# A helical minibinder on elongation factor Ts

The binder covers a patch of elongation factor Ts, from the Parcubacteria group, where helices meet strands and loops. Nonpolar side chains lie here among histidines, exposed backbone and charges of both signs. The 81-residue minibinder approaches with its third and fourth helices.

Target sequence, possibly a single domain: MNDLANIKLLREKTGASMIEVKKALADAKGDIDEAGKLLRARGQEVVDKKQNRTTQEGIIGVYLHANSKIAGIIELKCETDFVARNEEFKRLAHDLAMHIVASDPKYLAPEDMPKEILDEERRLVAQQFADSGKPQNIVDKIIEGKLNTLAKEVCLLTQPFVKEPDKTVQELINEAIAKFGEKITVGKFSRFSV

Starting binder: MRLARLFERAVERAAERYPDFAPELLKLVRRARSPRDARRSISSAARKYSKASGADSDEIYDFALSFYFAYRKLRRRRRRR

Predicted complex (target, then binder):
């Protein structure tokens, strides 16, 4: 067995450190697939080794509802024009535009929500439980749950995808990243209605 | 004209395109507990119908959204009055 080749391959697949890969391969007795499973189980795989790449290519996705009164537009970004021209990538951009029309996201992600909106929600929930007698750590968990529910309502990436409500838009994009082997991000998006 | 009749007229012409599907969509939006529930219900129904009929997925989802938006508009008008 060529240990050097196996180490190189597994590092490229997982993004794990040299030390972690060597240990996982030793524990798996040189089985690359088993070593990969060990790295995931140990939390040593880099979740998305493409996170530091830039997305300088992409397309505009557009959907106009049949009534001509509601439209969605999205900038779906990727690394190369080769992926940007792919018909499945174009279909993804269209599907996301349709999702925007249906689900009316206000923000891209939870971290984009204004502090003022989060603070108001915290205040309202805290006021609701002010006389409840519940310990503060329980109230804090209730507040966190309410903020997560709010994010699922108003943030594009955490919304249930309109065509497959059992997955989020973020999960749909992650599947596309895995398929195309490129970083894919959402740029600007807009919803128009009259 | 009453709001209920306006809703029925708005979806009646759309309903002619998929007359076997329209009654299901109307039932789903009328029984929905929230706008989110309505979207989830009609999305699941549209996916099932598209697969069973072989009809274009985008057309079926667009058709289903017409029922959702018409019902939402009617509910907003009733709440303001």

All structures and effects on binding come from prediction and are presumably reasonable estimates, but none is measured.

At the start, binder helix 4 lays Tyr61, Leu65 and Phe69 across a stretch of target that includes Met98, Ala102 and Ile70. Binder Asp62 and Ser66 hydrogen-bond to target His65. Substitutions are always in the binder, and each mutant is built on and compared with the reference, the best design so far.

## 1. p.Arg36Val

The calculation is indifferent to p.Arg36Val, and the reference stays. Binder Arg36, in helix 3, only grazes target Glu153, as does valine. Opposite charges so loosely associated probably contribute little.

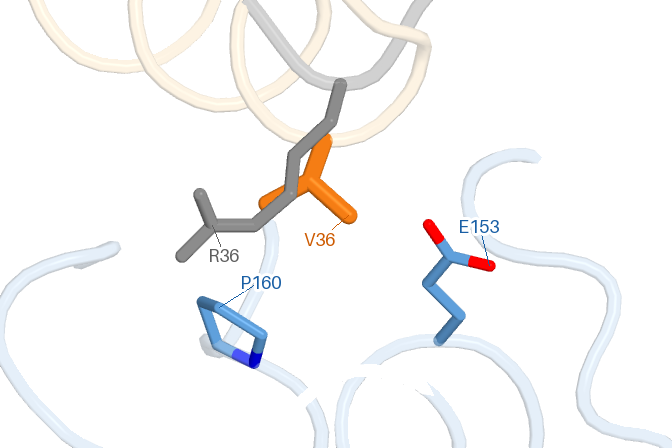
The p.Arg36Val site near target Glu153 and Pro160, with the old side chain gray, the new one orange and target residues blue. In every panel, a dashed line is a polar contact in that particular model; the text follows the consensus of the predictions, so the two can differ.

## 2. p.Ser43Gly

The substitution p.Ser43Gly is favored by the calculation and is carried forward. Binder Ser43, in helix 3, hydrogen-bonds to the backbone of target Val162, whereas glycine merely brushes target Val162, Lys163 and Pro165. Binder Arg39 gains a hydrogen bond to target Ser103. Removing the side chain may let the helix settle against the loop, outweighing the lost bond.

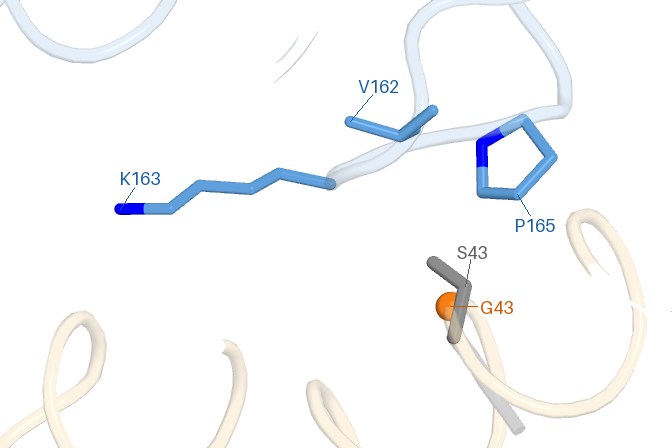
The p.Ser43Gly site beside target Val162, Lys163 and Pro165.

## 3. p.Arg47Pro/p.Asp62Leu/p.Leu65Tyr

The calculation strongly disfavors p.Arg47Pro/p.Asp62Leu/p.Leu65Tyr, and no reliable binding mode emerges. In the reference, binder Arg47 forms a salt bridge with target Glu164, binder Asp62 hydrogen-bonds to target Tyr63, His65 and the Ala66 backbone, and binder Leu65 rests against target Tyr63 and Ala102. Proline may distort helix 3, leucine cannot replace those bonds, and tyrosine brings a hydroxyl to a largely nonpolar spot. Their effects cannot be separated.

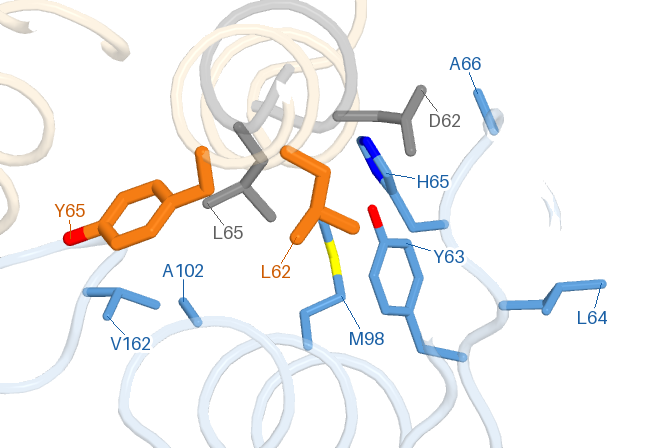
The p.Asp62Leu and p.Leu65Tyr sites, superposed on the reference pose, near target Tyr63, His65, Ala66 and Ala102.

## 4. p.Tyr61Phe

With p.Tyr61Phe, the calculation favors the mutant, which becomes the reference. Both rings lie against target Met98 and Lys163, so the hydroxyl appears dispensable, and removing it may lower the cost of burial. Binder Ser57 gains a hydrogen bond to target Lys163, while binder Arg39 loses its bond to target Ser103.

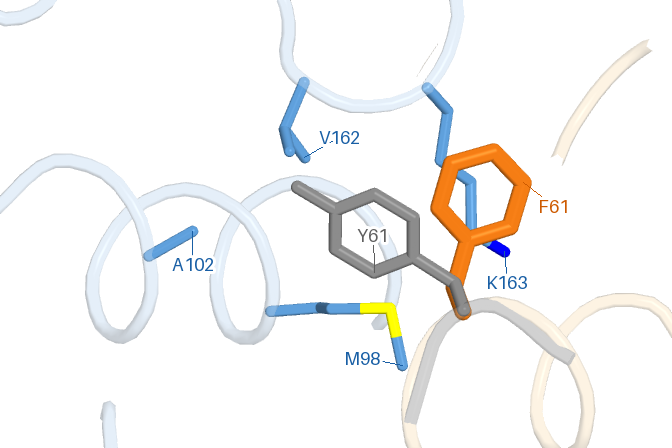
The p.Tyr61Phe site with target Met98, Ala102, Val162 and Lys163.

## 5. p.Phe61Trp/p.Asp62Glu/p.Tyr68Phe

The mutant p.Phe61Trp/p.Asp62Glu/p.Tyr68Phe is heavily disfavored. Binder Trp61 adds contact with target Val162, but Glu62 loses the hydrogen bonds to target Tyr63 and His65, keeping the one to the Ala66 backbone. Either ring at binder position 68 just skims target Ala102. Binder Ser57 and Asp58 lose their polar links to target Lys163, and binder Arg40 its salt bridge to target Asp166. The larger side chains may disturb the fit together.

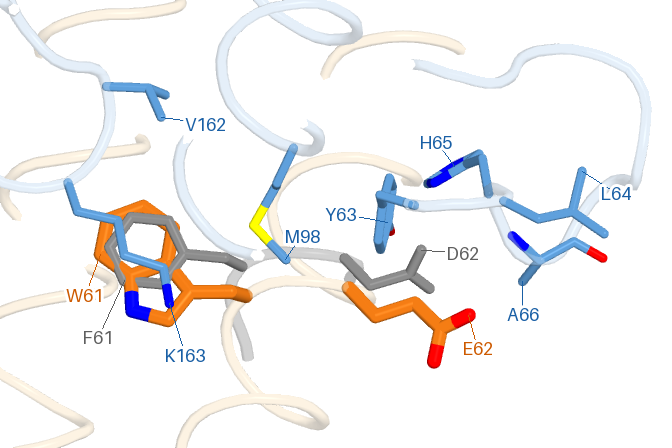
The p.Asp62Glu and p.Phe61Trp sites with target Tyr63, His65, Ala66, Met98, Val162 and Lys163.

## 6. p.Arg36Gln/p.Arg39Phe/p.Arg47His

For p.Arg36Gln/p.Arg39Phe/p.Arg47His, the calculation sharply disfavors the change. In the reference, binder Arg36 and Arg39 now pair with target Glu153, and binder Arg47 with target Glu164. These salt bridges disappear, although Phe39 finds nonpolar contact with target Ala102, Pro160 and Val162. Helix 3 probably benefits from positive charge facing the glutamates, but no single arginine can be credited.

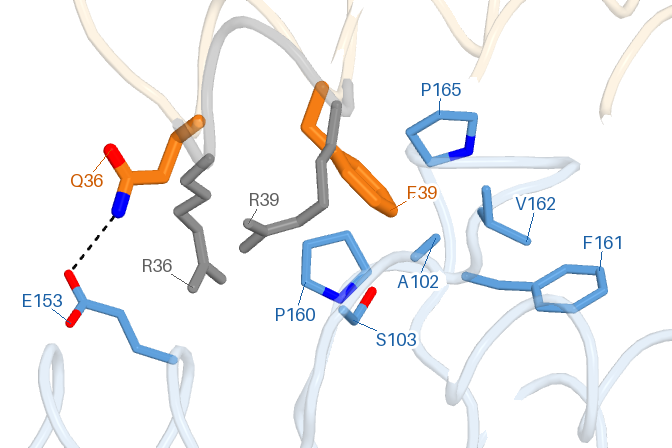
The p.Arg39Phe and p.Arg36Gln sites near target Ala102, Glu153, Pro160 and Val162.

## 7. p.Phe63Leu/p.Leu65Ile/p.Arg72Leu

The calculation favors p.Phe63Leu/p.Leu65Ile/p.Arg72Leu, and all three substitutions enter the reference. Binder Ile65 retains leucine's contact with target Ala102 and trades target Tyr63 for His65 and Met98. Binder positions 63 and 72 have no persistent target contact before or after. A better nonpolar fit at 65 is plausible, though the other two could act through the binder's own fold.

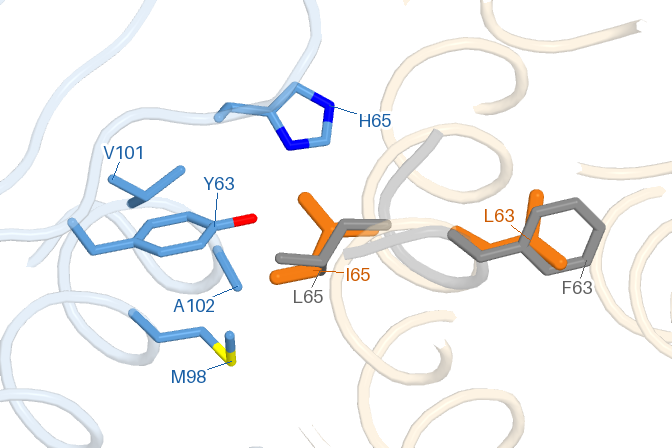
The p.Leu65Ile and p.Phe63Leu sites with target Tyr63, His65, Met98 and Ala102.

## 8. p.Asp62Ser

Neither favored nor disfavored, p.Asp62Ser leaves the reference in place. Binder Ser62 keeps the hydrogen bond to target Tyr63 but loses those to His65 and the Ala66 backbone. The full aspartate network therefore seems unnecessary, which also cautions against blaming Glu62 alone for mutant 5.

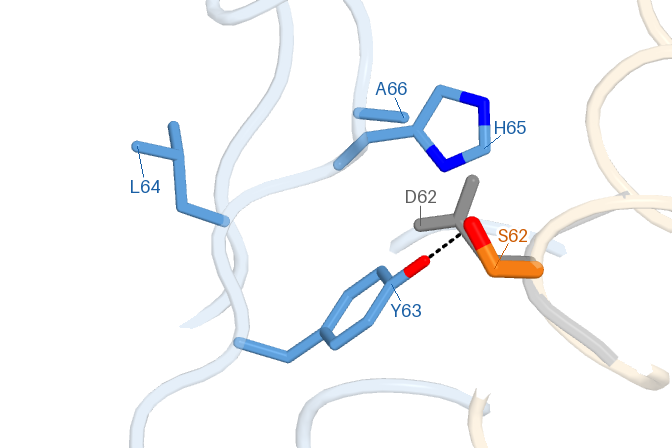
The p.Asp62Ser site beside target Tyr63, Leu64, His65 and Ala66.

## 9. p.Arg39Glu/p.Phe61Asn/p.Asp62Leu

The combination p.Arg39Glu/p.Phe61Asn/p.Asp62Leu is strongly disfavored, and the binder cannot be placed with confidence. Binder Arg39, which touches target Ser103 in the reference, becomes acidic near target Glu153. Asn61 removes the ring from target Met98 and Lys163, and Leu62, unlike serine, has no side-chain hydrogen bond to offer. Any of these could contribute.

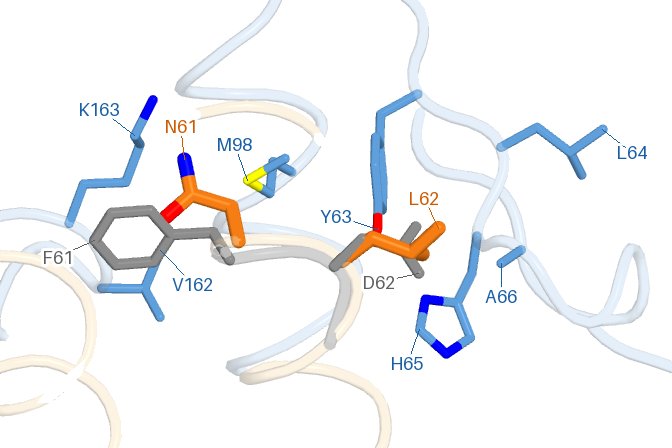
The p.Asp62Leu and p.Phe61Asn sites, superposed on the reference pose, near target Tyr63, His65, Met98 and Lys163.

## 10. p.Arg36Lys/p.Gly43Arg/p.Ile65His

The calculation disfavors p.Arg36Lys/p.Gly43Arg/p.Ile65His by a wide margin. Yet new bonds appear: binder Lys36 pairs with target Glu153, and binder Arg43 hydrogen-bonds to target Ser103 and the Ala102 backbone. Meanwhile, binder His65 keeps only target Ala102 among isoleucine's partners, and binder Arg39 and Arg40 leave target Ser103 and Pro165, respectively. Bulk at 43 and polarity at 65 may cost more than the added bonds return.

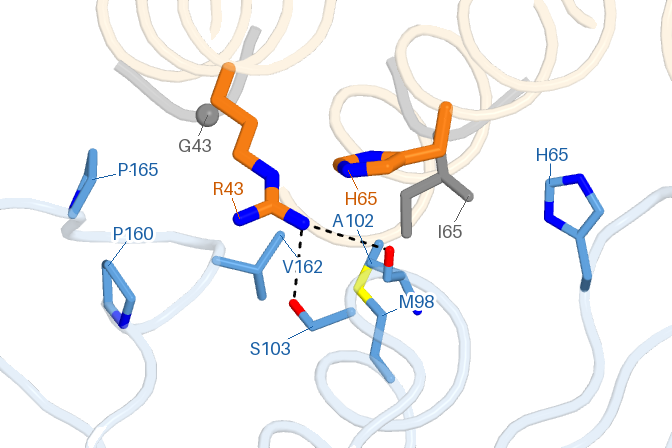
The p.Ile65His and p.Gly43Arg sites with target Met98, Ala102, Ser103 and Val162.

## 11. p.Ser66Tyr

On its own, p.Ser66Tyr is disfavored. Binder Ser66 hydrogen-bonds to target His65. Tyrosine gives up that bond, spreads over target His65, Ala66 and Asn67, and bonds to the Asn67 backbone. This loop seems better suited to a small polar partner, even though the ring covers more of it.

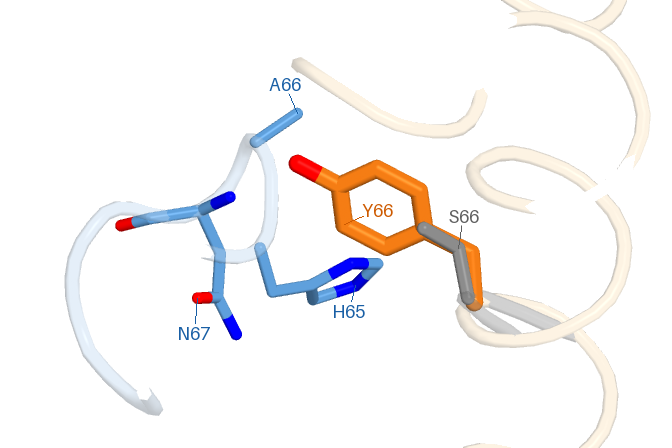
The p.Ser66Tyr site against target His65, Ala66 and Asn67.

## 12. p.Val11Tyr/p.Ile65Phe

The pair p.Val11Tyr/p.Ile65Phe is favored, and both substitutions are retained. Binder Phe65 keeps target Met98 and Ala102, leaves target His65, and reaches target Tyr63 and Val162, while binder Phe61 loses contact with Met98. Binder position 11, in helix 1, has no lasting target contact with either residue. Fuller coverage of the nonpolar surface by Phe65 is the likelier explanation, although it is not tested alone.

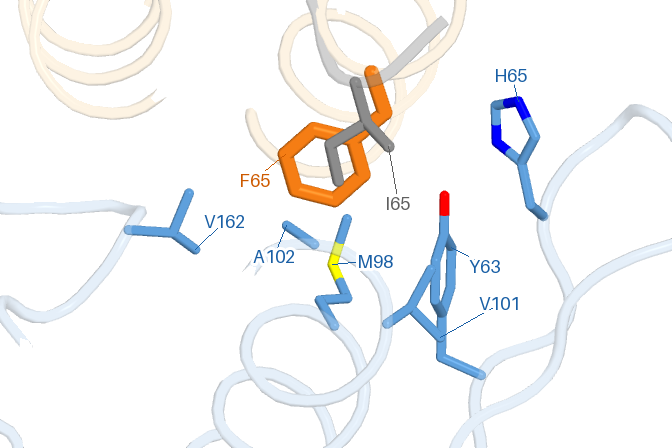
The p.Ile65Phe site among target Tyr63, Met98, Ala102 and Val162.

## 13. p.Arg40Met/p.Phe61Asn/p.Tyr68Trp

The calculation strongly disfavors p.Arg40Met/p.Phe61Asn/p.Tyr68Trp and finds no dependable arrangement of the complex. In the reference, binder Arg40 leans on target Pro165, binder Phe61 lies against target Lys163, and binder Tyr68 grazes target Ala102. Asn61 recurs from mutant 9, casting suspicion on loss of the ring, but the missing charge at 40 or added bulk at 68 may also matter.

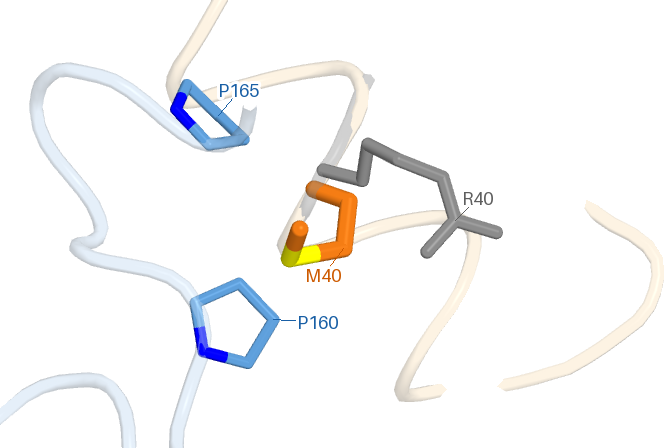
The p.Arg40Met site, superposed on the reference pose, near target Pro160 and Pro165.

## 14. p.Asp58Val/p.Phe65Gly/p.Phe69Trp

Mutant p.Asp58Val/p.Phe65Gly/p.Phe69Trp is heavily disfavored, with its position on the target left uncertain. Valine cannot make the salt bridges from binder Asp58 to target Arg91 and Lys163, though it removes a like charge near target Asp95. Glycine deletes the central ring and may weaken helix 4. Tryptophan may crowd target His65, Ile70 and Val101, where binder Phe69 sits. The individual costs are unresolved.

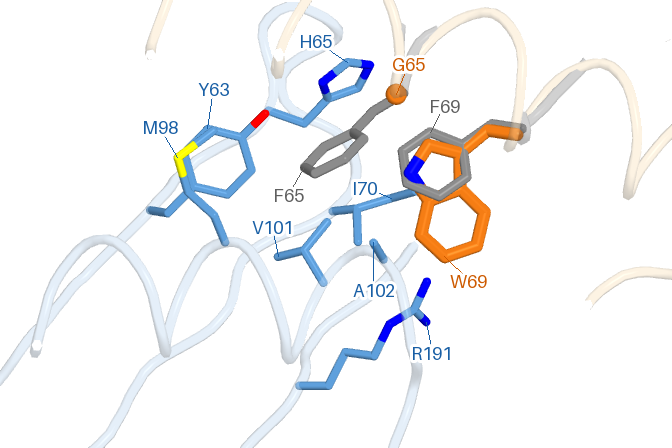
The p.Phe69Trp and p.Phe65Gly sites, superposed on the reference pose, near target His65, Ile70, Met98 and Val101.

## 15. p.Phe69Gln

The single substitution p.Phe69Gln is strongly disfavored by the calculation. Binder Gln69 hydrogen-bonds to target His65 and Asn67 and still touches Ile70, but loses Val101. Binder Phe65 shifts toward the vacated site, abandoning target Tyr63, Met98 and Val162. New polar bonds apparently cannot compensate for leaving one ring to cover two patches.

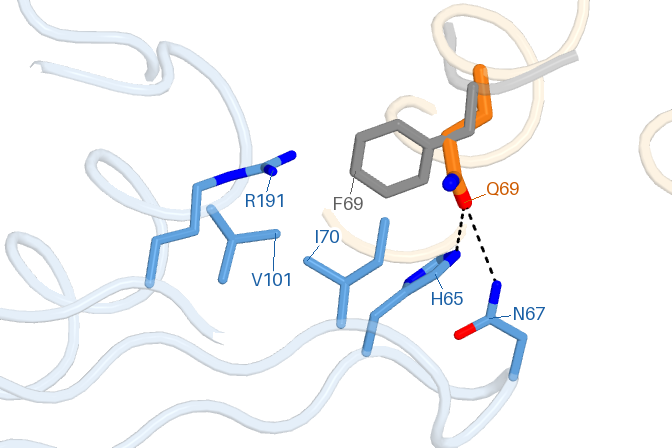
The p.Phe69Gln site with target His65, Asn67, Ile70 and Val101.

## What the target wants from a binder

The best design is mutant 12, strongly favored over the start and with a confidently predicted interface. It carries p.Val11Tyr/p.Ser43Gly/p.Tyr61Phe/p.Phe63Leu/p.Leu65Phe/p.Arg72Leu.

Final binder: MRLARLFERAYERAAERYPDFAPELLKLVRRARSPRDARRSIGSAARKYSKASGADSDEIFDLAFSFYFAYLKLRRRRRRR

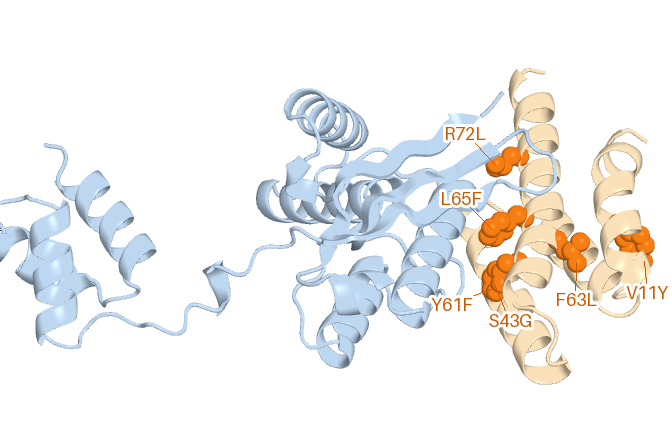
The final complex, with the target pale blue, the binder pale orange and side chains that differ from the start as orange spheres.

The predictions favor a row of phenylalanines along binder helix 4: Phe61 against target Lys163, Phe65 over target Tyr63, Met98, Ala102 and Val162, and Phe69 on target His65, Ile70 and Val101. Single substitutions support positions 61 and 69, whereas the evidence at 65 comes from combinations.

Beside this row, they favor small polar residues: aspartate or serine at binder position 62, and serine at 66 facing target His65. Binder Asp58 pairs with target Arg91 and Lys163, though its value is not isolated. On helix 3, the favored pattern is glycine at 43, with Arg39 and Arg47 facing target Glu153 and Glu164 and Arg40 against target Pro165. Binder position 36 tolerates valine in the starting design.

The predictions argue directly against glutamine at binder position 69 and tyrosine at 66. More tentatively, they discourage asparagine or tryptophan at 61, leucine at 62, polar residues or glycine at 65, bulk at 43, and stripping helix 3 of its positive charge. Added hydrogen bonds should not come at the expense of nonpolar fit.